# A nanobody against a sigma-70 region 4 domain

The surface this nanobody covers is mostly helical, with glutamates lying beside a patch of hydrophobic side chains. It belongs to an RNA polymerase sigma-70 region 4 domain-containing protein from an Oscillospiraceae bacterium. All structures and binding outcomes here are computed predictions, not measurements.

Target: MDKQEQKKQYLSAYLLQEAKIERLKRMIDKNPANEKLYKEYIEKSQKIRTEIEEKISAVDDELLSELLFQKYVFGHTLEQVGYIINYSKRQTERLHRKALEKLIL

Starting nanobody: QVQLVESGGGLVQAEGSLRLSCLVSGDVPDTVLLGWYRQAPGKQREFVARILSPRAIAYADSVRGRFTISKDNSKKTLYLQMGSLQPEDTAVYYCRLLSLVVYWGQGTQVTVSS

This is the structural model for those sequences.
């Protein structure tokens, strides 16, 4: 299927893993006896987040890499990213597509 | 809130070295992207280097091999070791912290004489 869509799915996992980690931390608080198991799941989720961060950082264009951090790590919409990087919504959408093109999985 | 304070700028001769520091204070989020930017007179502010972790570092092409970004989490300090300085490196250098909000420092002047 479309490479752009595959890359969006990959990057979207970041915030899902963040939410999973927060849930697991709450589960440790409720069930301390399972702490070792839940910490193993947390470590796996943190590894996924770290891999995504490294892939975004490897994009060879500072603006494009920042756009990906803003959208997928910090959870902004493309409109919000546009305000942050001082580009119109339309230009930010074009930059988003270019950033995904440069992203290497 | 987060505050960023740069230091270590000054006047240096070409081929010299400087080390910039940026002290990060306040309520700092767990995940932050720290970086250095610079602005020469009459030019737009440009990217120099950024660090998320020791394995997630990036440099502008113009400084790759000459500058080294690092951080010391225990001292809450971001560093930029600048070597082989040239007059073209003359600029105000800014520390930047990216999270849900972007924070900038006040800047520190670096002047490289020929």
């Amino acid at each position: 299927m479309d490479k752009q869509e595959q890359k969006k799915q990959y990057l979207s996992a970041y915030l899902l893993q963040e939410a999973k980690i927060e849930r697991l931390k709450r589960m440790i608080d409720k069930n301390p006896a399972n702490e070792k198991l839940y910490k193993e799941y947390i470590e796996k989720s943190q590894k996924i987040r770290t891999e995504i961060e490294e892939k975004i950082s490897a994009v060879d264009d500072e603006l494009l890499s920042e756009l990906l951090f803003q959208k997928y790590v910090f959870g902004h919409t493309l409109e919000q990213v546009g305000y942050i990087i001082n580009y119109s919504k339309r230009q930010t959408e074009r930059l988003h597509r270019k950033a995904l093109e440069k992203l290497i999985l | 809130q987060v505050q960023l304070v740069e230091s270590g700028g000054g006047l240096v001769q070409a081929e010299g070295s400087l080390r910039l520091s940026c002290l990060v204070s306040g309520d700092v989020p767990d995940t932050v992207l720290l970086g250095w930017y610079r602005q020469a007179p009459g030019k737009q502010r440009e990217f120099v280097a950024r660090i998320l972790s020791p394995r997630a570092i990036a440099y502008a092409d113009s400084v790759r091999g000459r500058f080294t970004i690092s951080k010391d989490n225990s001292k809450k300090t971001l560093y930029l070791q600048m070597g082989s300085l040239q007059p073209e490196d003359t600029a105000v250098y800014y520390c930047r912290l990216l999270s849900l909000v972007v924070y900038w420092g006040q800047g520190t002047q670096v002047t490289v004489s020929s």

Numbering is sequential along each chain, not an antibody scheme. Each round mutates the nanobody and compares the variant with the current lead, initially the starting sequence.

## CDR1 and CDR2 against the helices

In round 1, variant p.Arg50Phe is predicted to be affinity-lowering and is dropped. Arg50 in CDR2 hydrogen-bonds to target Ser65, which a phenyl ring cannot do. The variant has no reliable pose, so that explanation is an inference.

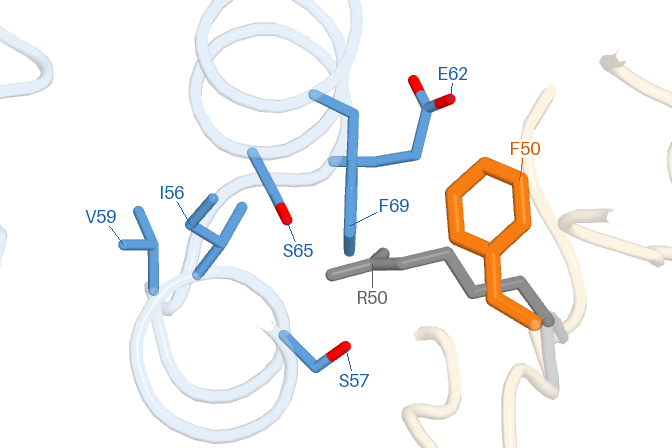
Mutation p.Arg50Phe is laid onto the earlier pose near target Glu62 and Ser65, with the old side chain gray, the new orange and target residues blue. Each close-up shows one of several predicted models, with close polar atoms joined by dashes; the text follows the consensus of the predictions, so the two can differ.

In round 2, with p.Thr31Arg/p.Arg55Thr, predicted binding improves, making this the current lead. Thr31 in CDR1 only grazes the target, whereas arginine reaches a salt bridge with Glu18, hydrogen-bonds to the Val73 backbone and rests against Phe74. In CDR2, Thr55 trades a salt bridge with target Glu54 for a hydrogen bond. Neither mutation can be credited alone.

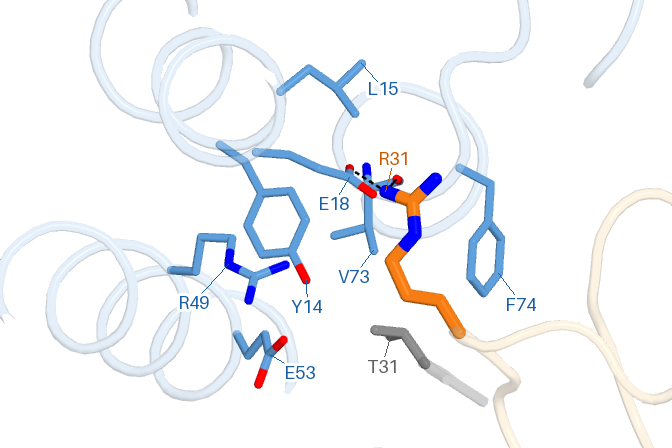
Mutation p.Thr31Arg is shown with target Glu18, Val73 and Phe74.

The prediction for round 3, p.Leu33Ile/p.Ile57Gly, is that binding is sharply down; the pair is discarded. Leu33 in CDR1 lies against target Phe74, while Ile57 in CDR2 skims target Ser57. No dependable pose emerges. Isoleucine's earlier branching could spoil the fit, or glycine could loosen CDR2.

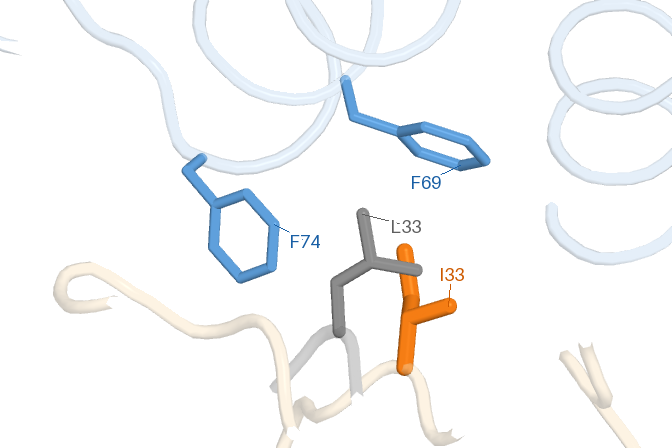
Mutation p.Leu33Ile is shown with target Phe69 and Phe74.

Given p.Leu52Phe in round 4, the variant is expected to far surpass the current lead in binding, and replaces it. Leu52 in CDR2 contacts target Glu53 and Phe69. Phenylalanine keeps both and adds Val73 and Phe74, while nanobody Leu33 gains contact with Glu66. The broad ring probably fills the hydrophobic patch more completely.

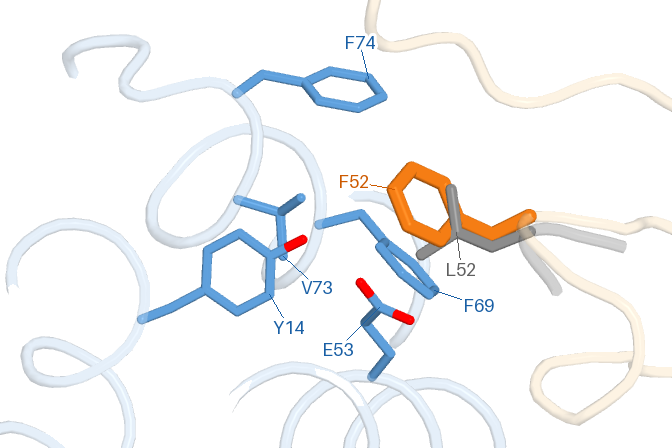
Mutation p.Leu52Phe is shown with target Glu53, Phe69, Val73 and Phe74.

Round 5's variant, p.Ala56His, is predicted to be strongly affinity-lowering and is set aside. Ala56 in CDR2 fits against target Glu53, but histidine only brushes Glu53 and Ser57. Nanobody Leu100 also loses its packing against His76. Despite new polar contacts elsewhere, including a salt bridge from nanobody Arg50 to Glu62, the ring seems too bulky here.

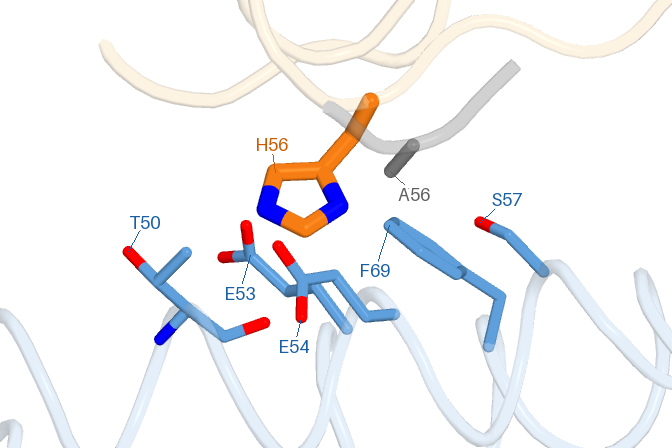
Mutation p.Ala56His is shown with target Glu53 and Ser57.

With p.Phe52Glu/p.Val102Leu in round 6, predicted binding suffers badly, and the current lead stands. The model cannot place this variant reliably. Glutamate would put a negative charge on the hydrophobic patch, beside target Glu53. That is the likelier cause, since Val102 in CDR3 only grazes target Ile84, but the pair leaves it unproven.

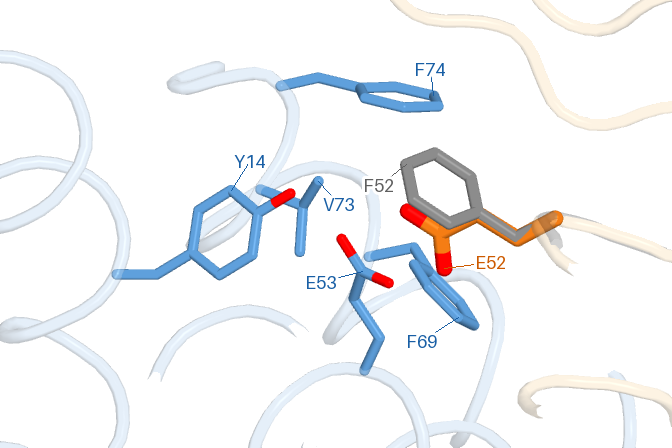
Mutation p.Phe52Glu is laid onto the earlier pose beside target Glu53, Phe69, Val73 and Phe74.

## Around target Glu66 and the CDR3 loop

The call for round 7, p.Arg96Lys, is that predicted binding is about flat, so arginine stays. Lysine preserves this CDR3 position's salt bridge with target Glu66, suggesting that either positive side chain serves. Elsewhere, nanobody Leu33 loses contact with Glu66 and Arg50 gains a bond to the target's Ser57 backbone.

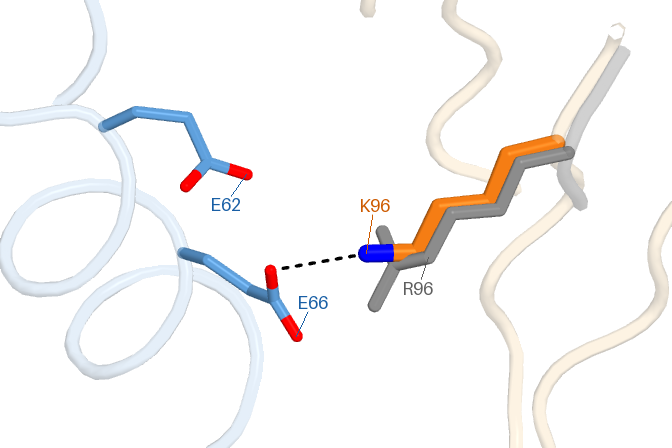
Mutation p.Arg96Lys is shown with target Glu62 and Glu66.

Given p.Leu33Ala/p.Arg50Glu in round 8, the variant is expected to fall far short of the current lead and is dropped. Alanine is probably too short to replace Leu33 against target Glu66, Phe69 and Phe74. Glutamate removes the arginine that bonds to Ser65 and brings like charge near Glu62. With no trustworthy pose, either remains a possible cause.

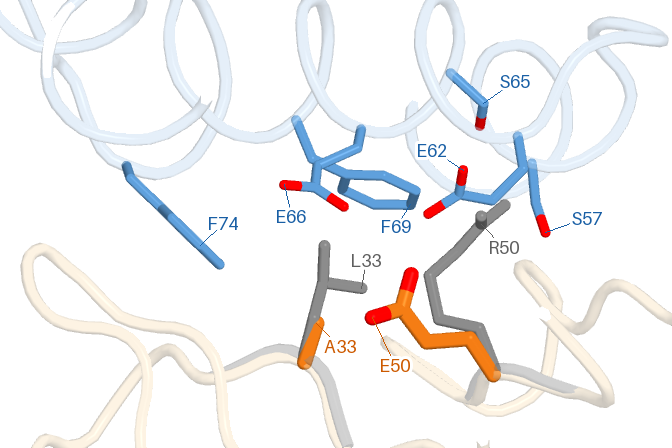
Mutations p.Leu33Ala/p.Arg50Glu are laid onto the earlier pose near target Glu62, Ser65, Glu66, Phe69 and Phe74.

In round 9, p.Ser99Glu is predicted to be severely affinity-lowering and is not kept. Ser99 in CDR3 lightly touches target His76 and Ile84; Glu99 makes a backbone hydrogen bond with Gln70. Nanobody Arg31 leaves Val73 and Phe74 for Tyr14, and Leu33 loses Glu66. The larger, charged residue may shift how the loops sit on this acidic surface.

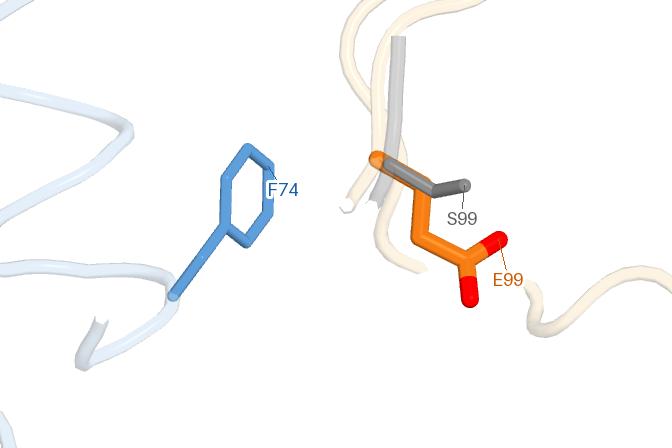
Mutation p.Ser99Glu is shown with target Phe74.

With p.Leu100Ile in round 10, predicted binding is essentially unaffected, and the current lead stays. Leu100 in CDR3 leans on target His76, while isoleucine only skims His76 and Ile84. That packing apparently contributes little.

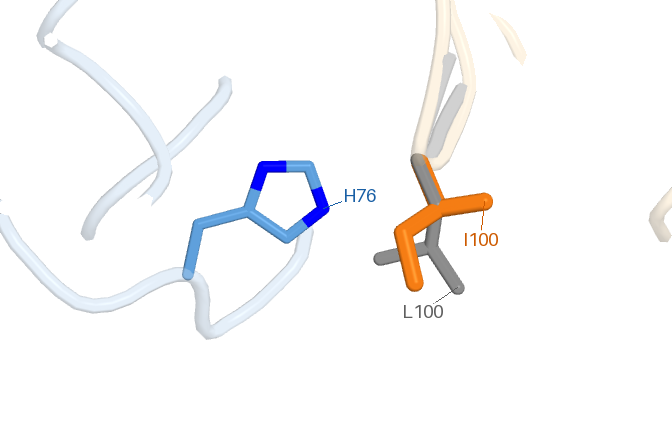
Mutation p.Leu100Ile is shown with target His76.

For round 11, p.Leu98Ile/p.Val102Ala, predicted binding is steeply down, and both mutations are discarded. Leu98 in CDR3 spans target Glu66, Gln70 and Ile84, but isoleucine retains only Glu66. Ala102 loses valine's faint contact with Ile84, and nanobody Arg31 again leaves Val73 and Phe74. Leucine's shape may matter, though the two mutations are not separated.

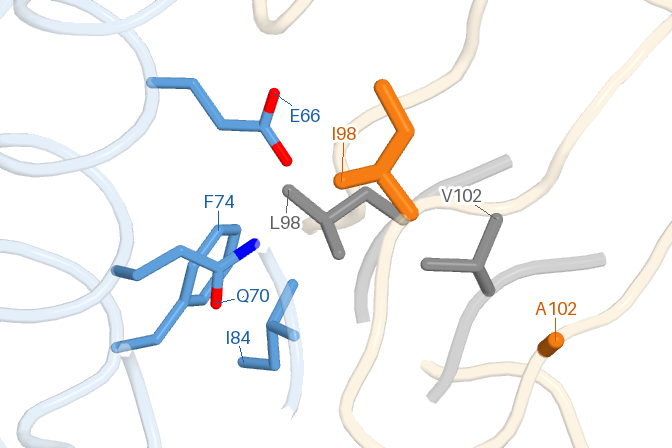
Mutations p.Leu98Ile/p.Val102Ala are shown with target Glu66, Gln70, Phe74 and Ile84.

Given p.Arg96Asn in round 12, expected binding falls well below that of the current lead, which is retained. Short, neutral asparagine loses the salt bridge to target Glu66 and makes no lasting contact. Nanobody Leu33 and Leu98 also lose Glu66 and Gln70, respectively. Together with the lysine result, this points to a need for a long, positive side chain.

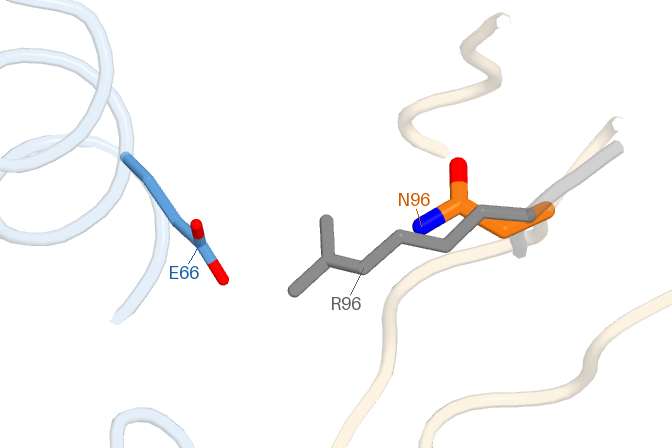
Mutation p.Arg96Asn is shown with target Glu66.

## The Phe74 and His76 side of the site

Round 13's variant, p.Arg31Ile, is predicted to be roughly affinity-preserving and is not adopted. Isoleucine gives up the salt bridge to target Glu18 and the bond to the Val73 backbone, yet still rests against Phe74. Those polar contacts therefore look dispensable when a hydrophobic side chain covers the ring.

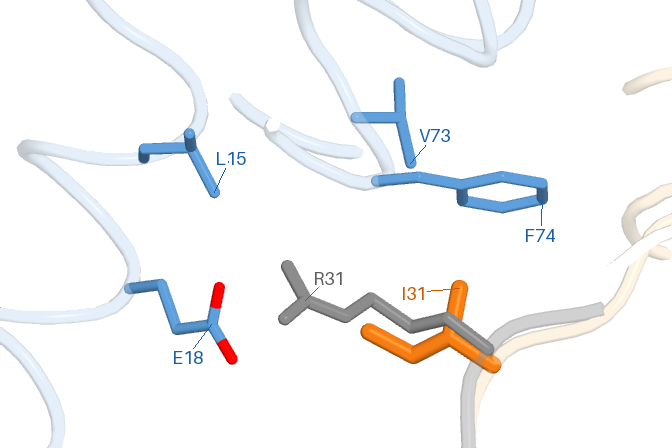
Mutation p.Arg31Ile is shown with target Glu18, Val73 and Phe74.

With p.Val32Thr in round 14, predicted binding hardly changes, so valine stays. These similarly shaped side chains both just brush target Phe74 from CDR1, which probably leaves the added hydroxyl little to affect.

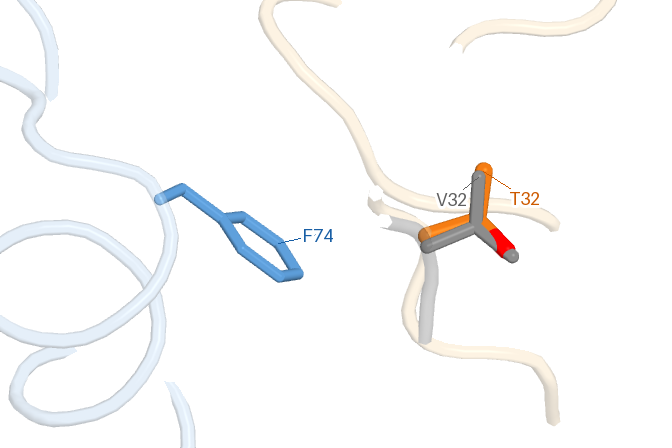
Mutation p.Val32Thr is shown with target Phe74.

The call for round 15, p.Leu100Asn, is that predicted binding is up, and this becomes the current lead. Asparagine gives up leucine's packing against target His76 and only grazes His76 and Ile84. The contacts do not explain the gain, since isoleucine makes the same light touches without benefit. A polar residue may simply suit this edge.

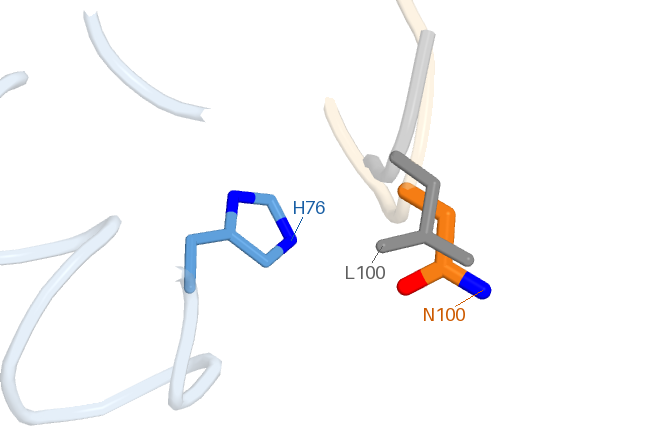
Mutation p.Leu100Asn is shown with target His76.

Given p.Leu33Phe/p.Leu98His in round 16, the variant is expected to bind far more weakly than the current lead and is dropped. Phe33 keeps target Phe69 but loses Glu66 and Phe74. His98 hydrogen-bonds to Glu66 and Gln70 but loses Phe74 and Ile84. The nanobody's bonds from Arg31 to Val73 and from Ile57 to Ser57 also disappear. The new hydrogen bonds seemingly cannot offset these losses, though neither mutation is isolated.

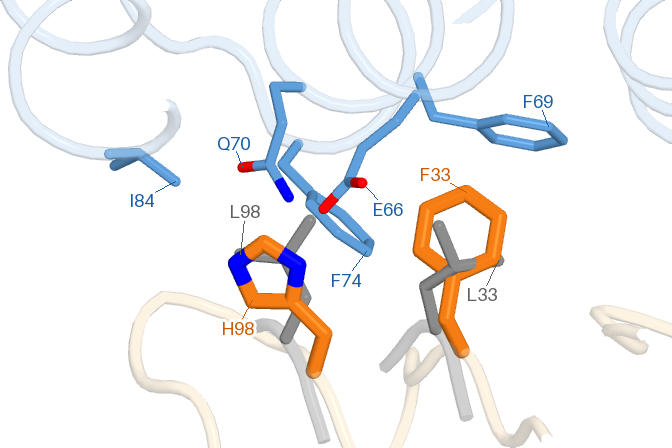
Mutations p.Leu33Phe/p.Leu98His are shown with target Glu66, Phe69, Gln70, Phe74 and Ile84.

## The whole interface

The best design carries p.Thr31Arg/p.Leu52Phe/p.Arg55Thr/p.Leu100Asn. Its interface is confidently modelled, and it is predicted to bind far better than the starting nanobody.

Final nanobody: QVQLVESGGGLVQAEGSLRLSCLVSGDVPDRVLLGWYRQAPGKQREFVARIFSPTAIAYADSVRGRFTISKDNSKKTLYLQMGSLQPEDTAVYYCRLLSNVVYWGQGTQVTVSS

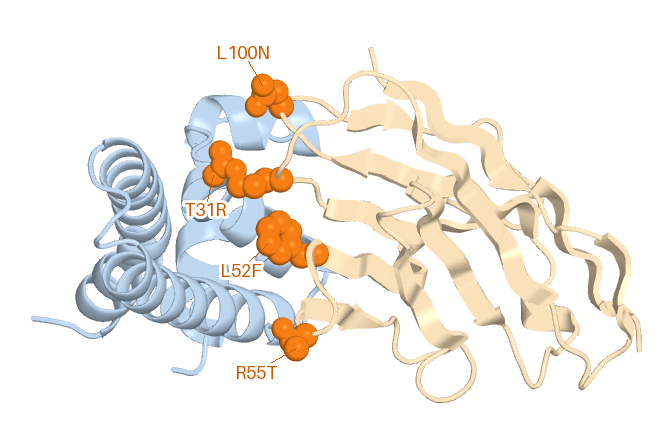
The final complex shows the target in pale blue and the nanobody in pale orange, with side chains that differ from the start as orange spheres.

The predictions favor a binder that covers the target's Phe69, Val73 and Phe74 patch while answering the nearby glutamates. On the nanobody, that means phenylalanine at 52 and arginine or lysine at 96, facing target Glu66. Arg50 supplies a hydrogen bond to Ser65, and framework Tyr37 and Phe47 contact Glu62 in the model. Leucines at 33 and 98 appear worth keeping, although they are only ever changed in pairs of mutations.

The edges allow more freedom: arginine or isoleucine at 31, valine or threonine at 32, and preferably asparagine at 100. The predictions disfavor a bulky ring at 50 or 56, a short neutral residue at 96 and glutamate at 99. With less certainty, they also argue against negative charge at 50 or 52, and against trading hydrophobic contact for extra hydrogen bonds.